Researcher: The target is a SnoaL-like protein from Panacagrimonas perspica.

Target sequence: MSVNTNADRIARDFFAAFRSGDVRSMTSLCDERATIRHVAGDFPRTQRFERSEGHVVSIGRTLWTEMLTSFETLEHRVLWVESDADGNCACSVEMKGVQTRPYAGIPSRGGRMDLPVLYLFKHNDAGKISEIAAYWDGREMRRQLAAVA

Starting minibinder: DDEDDDDEKRKLRDDALKELKKFYFKMKKEADELKEILDEVEEDEDDEDDEDDEEEAEELKEEIKFMLVELEQMEKVIKRFRKKYKQR

Predicted starting complex, target first:
Amino acid sequence: MSVNTNADRIARDFFAAFRSGDVRSMTSLCDERATIRHVAGDFPRTQRFERSEGHVVSIGRTLWTEMLTSFETLEHRVLWVESDADGNCACSVEMKGVQTRPYAGIPSRGGRMDLPVLYLFKHNDAGKISEIAAYWDGREMRRQLAAVA
Amino acid sequence: DDEDDDDEKRKLRDDALKELKKFYFKMKKEADELKEILDEVEEDEDDEDDEDDEEEAEELKEEIKFMLVELEQMEKVIKRFRKKYKQR
């Protein structure tokens, strides 16, 4: 009766769909009221980009689509998944990609990113994702993408 | 050789905990910096002749509140990982 096994599978399915560019499948793994937050660890007073928090069915789909359209060879490699009986799941991911369009206010210079990202998922009793929080170093992302080949 | 899988999983887990702690301390440092800036702005609140400082203070309070919520969530995850690691 452990939610852990299903949570691990769901998290891996989420990133498999992300790798395939299948935003519809990513959304279908989530509860219809699911929320998402992107916490990039970059909160300068003078630079606040787009809203990074909202419902999966609107804001989340937009955030995922923007990333998928802004990077070629976008890859999320799951490094580990840990879950508990209360529906919490932590997932460490290596995120790679080559920028081809502006993203998060960063103009495209063909830069490459290779970043660790921590995903925290919460699951409800129906086995759906009810909450997503993604954490990464936004200053490092900006530094990597601004580097000129 | 098959026992290398367990060592590999442990190493990945340790690396993930280290990365999570890095995120936590980086965010904590940024929140502390914002608190210092807020303190400076609030010293000017006694001079009610600058409306821009009052608006800046409210924006800073909101940003700090958001970061503190996320720091609390990260603390819960770190504590949970530490517990699992210690048990096994």
């Amino acid at each position: 009766m452990s939610v852990n096994t299903n949570a691990d599978r769901i998290a891996r399915d989420f990133f498999a769909a992300f790798r395939s560019g299948d935003v519809r499948s990513m959304t279908s793994l989530c509860d219809e009221r699911a929320t998402i937050r992107h916490v990039a660890g970059d909160f300068p007073r003078t630079q606040r980009f787009e809203r990074s928090e909202g419902h999966v069915v609107s804001i989340g789909r937009t955030l995922w689509t923007e990333m998928l359209t802004s990077f070629e060879t976008l890859e999320h490699r799951v490094l580990w998944v840990e879950s508990d009986a209360d529906g919490n799941c932590a997932c460490s991911v290596e995120m790679k990609g080559v920028q081809t369009r502006p993203y998060a206010g960063i103009p495209s210079r063909g830069g490459r990113m290779d970043l660790p990202v921590l995903y925290l998922f919460k699951h409800n009793d129906a086995g759906k994702i009810s909450e997503i929080a993604a954490y990464w170093d936004g200053r490092e992302m900006r530094r990597q993408l601004a580097a000129v080949a | 050789d098959d026992e290398d899988d367990d060592d590999e999983k442990r190493k990945l887990r340790d690396d993930a905990l280290k990365e999570l702690k890095k995120f936590y301390f980086k965010m904590k440092k940024e929140a502390d910096e914002l608190k210092e800036i807020l303190d400076e702005v609030e010293e000017d609140e006694d001079d009610e002749d600058d409306e821009d400082d009052e608006e800046e203070a409210e924006e800073l309070k909101e940003e700090i509140k958001f970061m503190l919520v996320e720091l609390e969530q990260m603390e819960k995850v770190i504590k949970r990982f530490r517990k699992k690691y210690k048990q096994r």

All structures and binding effects here are computed rather than measured.

The first trial is E19F. Does it improve binding?

Modeller: Yes, predicted binding improves. Binder Glu19, in helix 1, only grazes target Pro116, whereas phenylalanine rests against both Pro116 and Leu118. A nonpolar ring probably suits this hydrophobic patch better than a carboxylate. The edit is kept, making this the parent sequence.

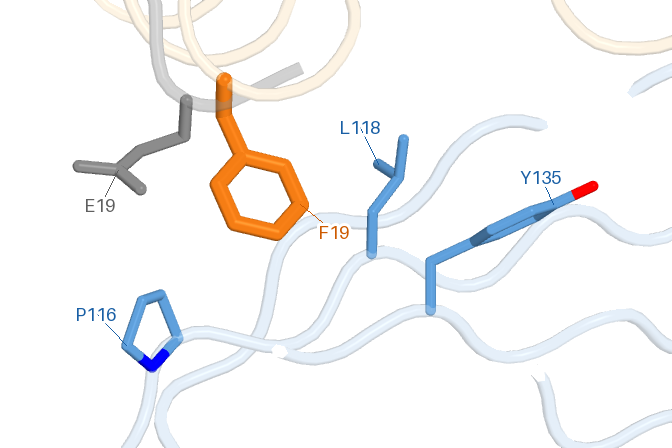
E19F, with the old side chain gray, the new one orange, and target Pro116, Leu118 and Tyr135 blue. Only one of the repeated predictions is pictured each time, with dashes for its possible hydrogen bonds; the text goes by what most predictions agree on, which may be fewer bonds.

Researcher: Does binding rise after L34A and M67F?

Modeller: No, it is predicted to fall, so the parent sequence stays. Binder Leu34 has no steady contact, while Met67, in helix 2, meets target Phe43. The variant cannot be placed reliably, leaving the cause unclear.

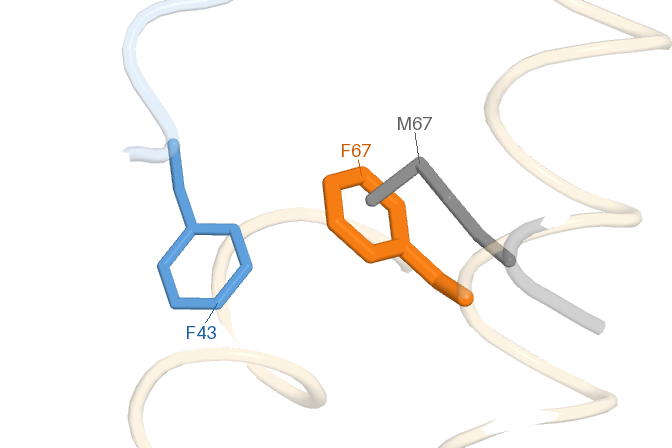
M67F, shown with target Phe43.

Researcher: Is the target bound less tightly after F23M and M27V?

Modeller: Yes, far less tightly in the prediction. Binder Phe23 lies against target Val39, Gly41, Tyr135 and Trp136, and binder Met27 against target Phe43. Losing a ring and shortening its neighbor may undo that packing, but no dependable pose emerges.

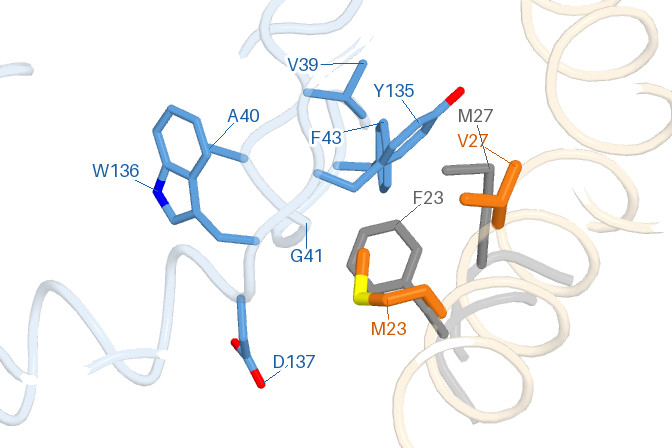
F23M and M27V, with target Val39, Gly41, Phe43, Tyr135 and Trp136.

Researcher: Do L34A, F66H and R80S improve on the parent sequence?

Modeller: Yes, computed binding improves greatly, and all three edits carry forward. Binder Ala34 brushes target Arg45, and position 66 moves from target Phe43 to Arg51. Binder Ser80 hydrogen-bonds to target Asp84, replacing arginine's salt bridge there and giving up target Asn88. The pose shifts, and binder Phe19 gains target Trp80, Ser92 and Val117. That fuller seating may explain the gain, though no single edit can be credited.

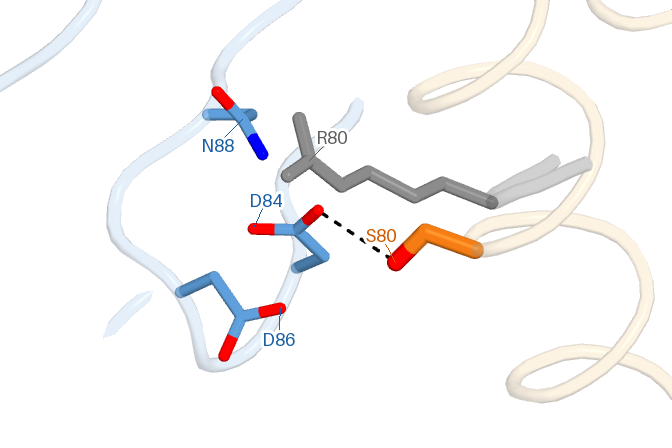
R80S, with target Asp84, Asp86 and Asn88.

Researcher: Does binding rise with F19M, K29W and E70Y?

Modeller: No, predicted binding falls sharply, and the placement is uncertain. Binder Lys29 has no steady partner, but the Phe19 ring is well seated. Binder Glu70 forms salt bridges with target Arg37 and Arg51 and a hydrogen bond to Tyr135. Neutral tyrosine cannot pair those charges, which is one possible cause.

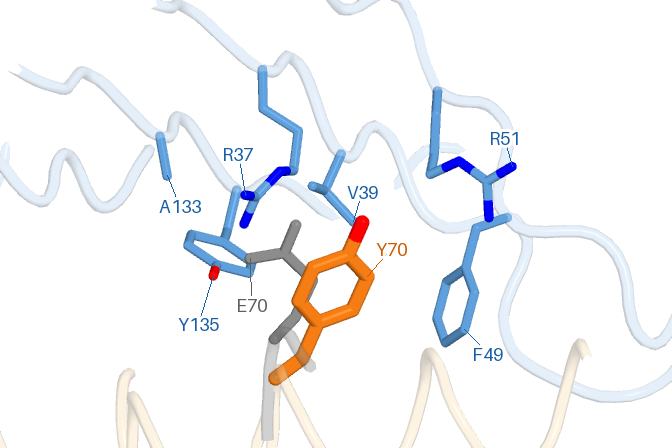
E70Y, with target Arg37, Val39, Arg51 and Tyr135.

Researcher: Do E30S, H66D and S80M loosen the hold?

Modeller: Yes, the modelled hold is far looser. Binder position 30 leaves target Asp42 and Phe43 for a faint touch on Phe49. Binder Asp66 gains a salt bridge to target Arg51, while binder Met80 meets target Ser83 and Asp84 without serine's hydrogen bond. The binder shifts, its Ala16 and Phe19 losing target Trp80, and the new charge pair apparently cannot compensate.

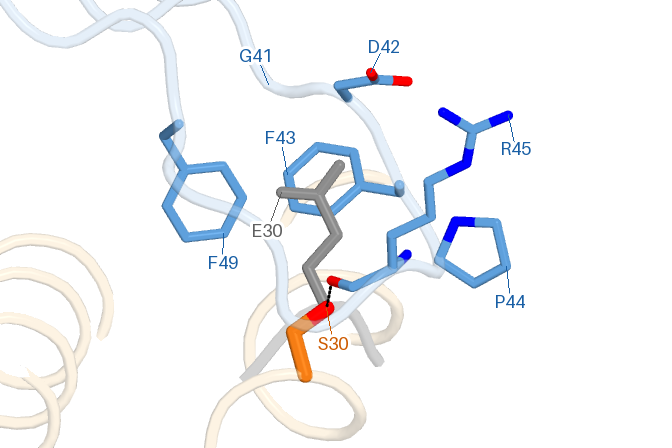
E30S, with target Asp42, Phe43 and Phe49.

Researcher: Does F23M alone improve binding?

Modeller: No, predicted binding declines steeply. In the parent sequence, Phe23 now sits against target Val117, Leu118 and Tyr135; methionine instead reaches Trp136 and Asp137. The pose changes, and binder Phe19 loses target Trp80 and Ser92. The flat, rigid ring seems to position helix 1 in a way a flexible chain cannot.

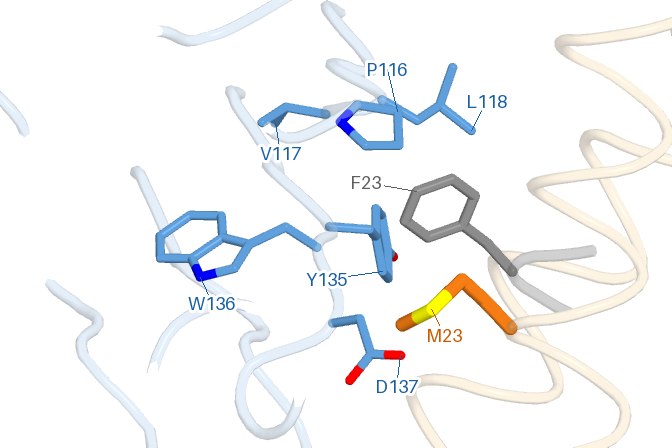
F23M, with target Val117, Leu118, Tyr135, Trp136 and Asp137.

Researcher: Does binding go up after K26V?

Modeller: No, it is expected to drop greatly. Binder Lys26 forms a salt bridge with target Asp137. Short, uncharged valine meets target Phe43 instead, and in the altered pose binder Phe19 leaves target Trp80, Ser92 and Pro116. The charge pair may help keep the helix in register.

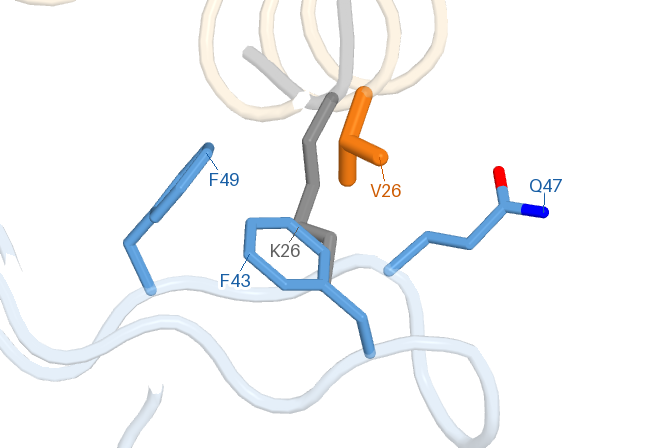
K26V, with the old binder laid onto the new pose, beside target Phe43, Gln47 and Phe49.

Researcher: Is binding weaker with E30D, F81M and Y85S?

Modeller: Yes, it is computed to be much weaker. Binder Asp30 keeps target Phe43 and trades Asp42 for Pro44. Binder Phe81 covers target Glu82, Ser83, Asp84 and Ala90, whereas methionine turns to Trp80. Binder Tyr85 hydrogen-bonds to target Glu82, but serine finds no steady partner. Removing both rings plausibly unseats this end of helix 2, and the pose does move.

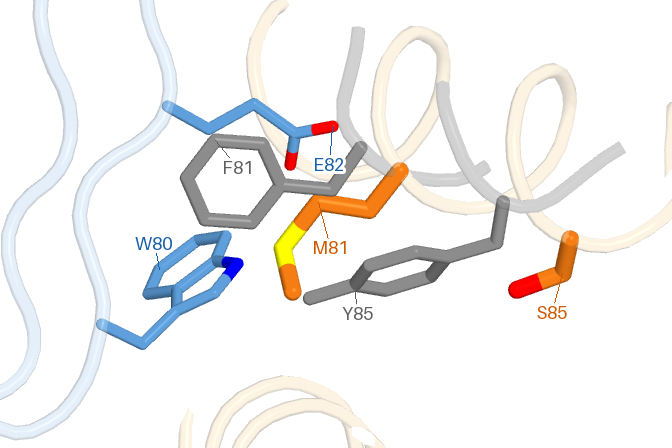
F81M and Y85S, with the old binder laid onto the new pose, beside target Trp80 and Glu82.

Researcher: Does the A16V and F81I version bind better?

Modeller: No, it is predicted to bind far worse, with no trustworthy pose. Binder Ala16 fits against target Trp80, where valine may crowd, and isoleucine lacks the broad face of binder Phe81. Both replacements are also beta-branched, which tends to suit helices less than alanine does.

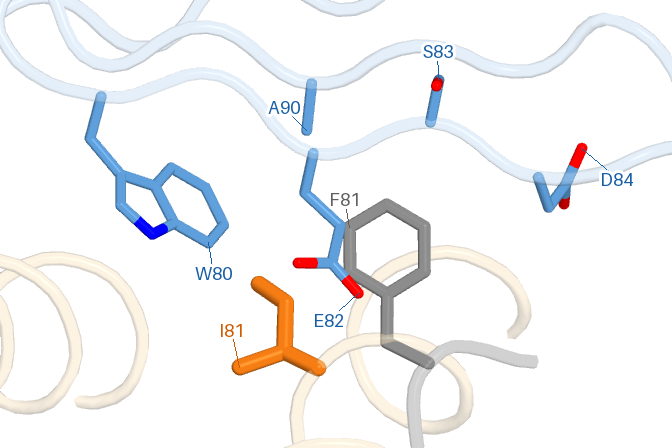
F81I, with target Trp80, Glu82, Ser83, Asp84 and Ala90.

Researcher: Does binding rise after E70A?

Modeller: No, modelled binding falls a long way. Alanine still touches target Tyr135, but loses the hydrogen bond to it, the contact with Val39, and the salt bridges to Arg37 and Arg51. Binder Gln73 picks up a hydrogen bond to target Tyr135 without rescuing the result. This single edit suggests that those arginines need an acidic partner here.

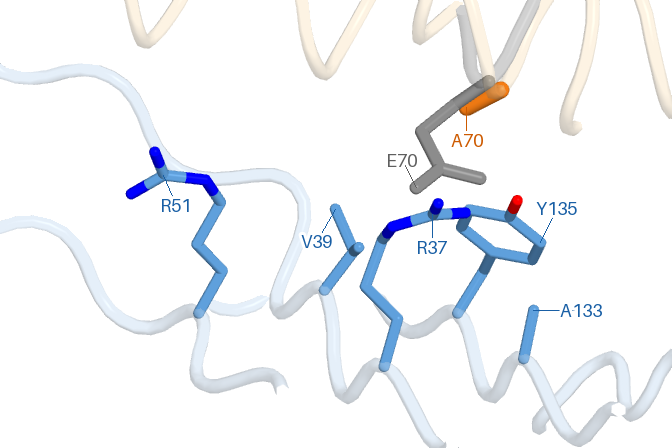
E70A, with target Arg37, Val39, Arg51 and Tyr135.

Researcher: Is the target held less tightly after L12Y, K26H and F81N?

Modeller: Yes, far less tightly by prediction. The edits enlarge binder Leu12 beside target Trp80, remove the lysine paired with target Asp137, and swap the binder's Phe81 ring for a small amide. Any could contribute, and the new contacts are too uncertain to interpret.

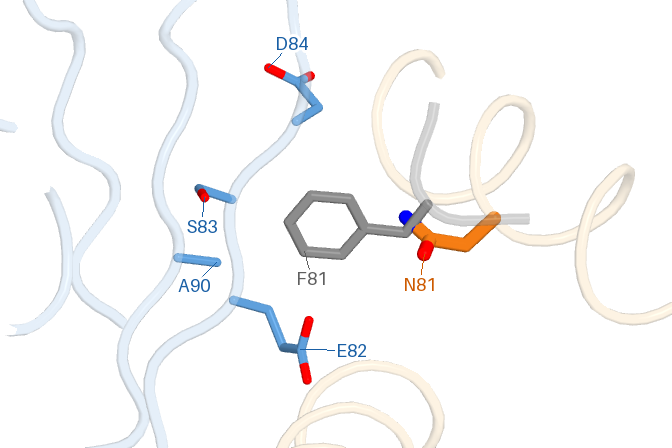
F81N, with the variant laid onto the earlier design's pose, beside target Glu82, Ser83, Asp84 and Ala90.

Researcher: Do D15I, E70R and Y85F improve binding?

Modeller: No, computed binding declines severely, without a settled pose. Binder Asp15 only skims target Trp80, and Y85F removes a hydroxyl beside target Glu82. E70R puts a positive charge where target Arg37 and Arg51 meet a negative one, so repulsion is a likely contributor.

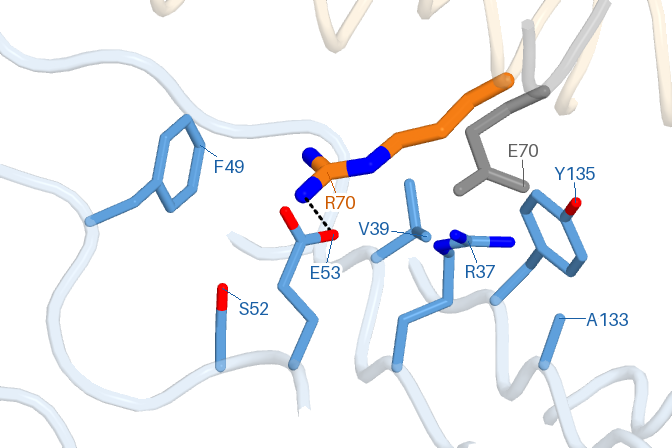
E70R, with target Arg37, Val39, Phe49 and Tyr135.

Researcher: Does binding increase with L12F, A16P and E33L?

Modeller: No, it is predicted to decrease. Binder position 12 loses target Trp80, and position 33 loses target Pro44 and Arg45. Binder Pro16 keeps target Trp80 and adds Glu82, but proline can distort a helix. Either lost packing or backbone strain could be responsible.

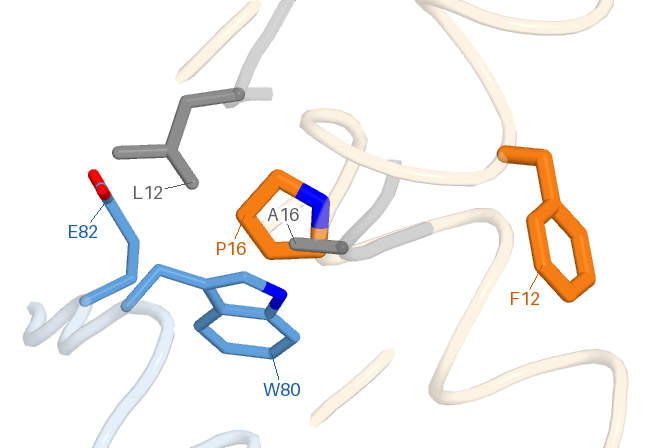
L12F and A16P, with the old binder laid onto the new pose, beside target Trp80 and Glu82.

Researcher: Is the target bound less tightly after E59N and E63A?

Modeller: No, more tightly in the prediction, and both edits are kept. Binder position 59 has no steady contact before or after, and Ala63 touches target Phe49 as glutamate does. Elsewhere, hydrogen bonds appear from binder Glu56 to target Gln47 and from binder Gln73 to target Lys122. Removing charge beside an aromatic ring may help, but the edited positions' contacts do not explain the gain.

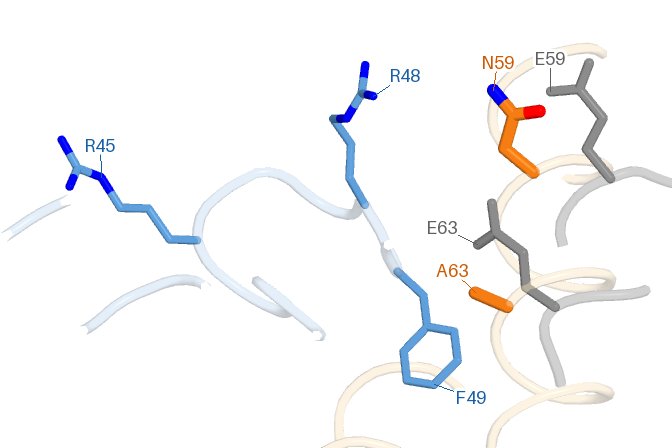
E63A and E59N, with target Arg45, Arg48 and Phe49.

Researcher: Do A16G, F23L and F81N improve on this parent sequence?

Modeller: No, predicted binding is far poorer, and no reliable arrangement appears. Glycine removes the binder methyl group facing target Trp80 and Glu82 and may loosen the helix. The binder also loses its Phe23 and Phe81 rings, so the effects cannot be separated.

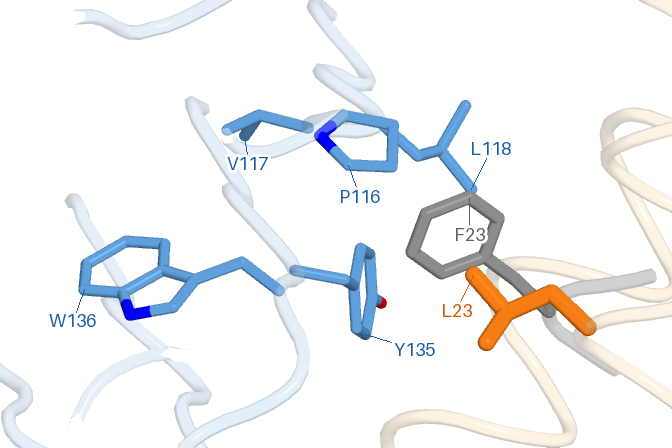
F23L, with the variant laid onto the earlier design's pose, beside target Val117, Leu118 and Tyr135.

Researcher: Which design is best overall?

Modeller: The one carrying E19F, L34A, E59N, E63A, F66H and R80S. It is predicted to bind far better than the start, with a confidently modelled interface.

Its sequence: DDEDDDDEKRKLRDDALKFLKKFYFKMKKEADEAKEILDEVEEDEDDEDDEDDEEEAENLKEAIKHMLVELEQMEKVIKSFRKKYKQR

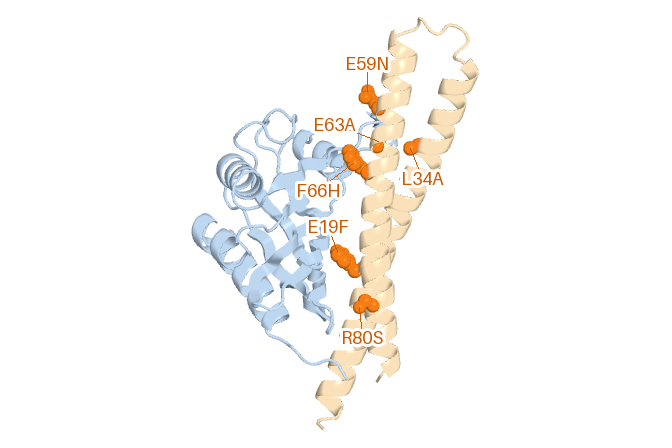
The whole final complex, with the target pale blue, the binder pale orange, and side chains that differ from the start as orange spheres.

Researcher: What does this target want from a binder?

Modeller: The predictions favor aromatic rings at binder positions 19 and 23, covering the target surface around Trp80, Pro116, Val117, Leu118 and Tyr135. They also favor matched charges: binder Glu70 facing target Arg37 and Arg51, and binder Lys26 facing target Asp137. Single edits support each of these.

Grouped edits suggest, less firmly, keeping binder Leu12 and a small Ala16 against target Trp80, and binder Phe81 and Tyr85 around target Glu82. The binder's Ala34, His66 and Ser80 are favored as a set, as are Asn59 and Ala63.

The predictions argue against trading the interface rings at 19, 23 and 81 for nonaromatic side chains, removing the paired charges, or putting helix-disrupting residues at 16. A new contact is not enough in itself, since several variants gain one yet fare worse as binder Phe19 slips away from target Trp80.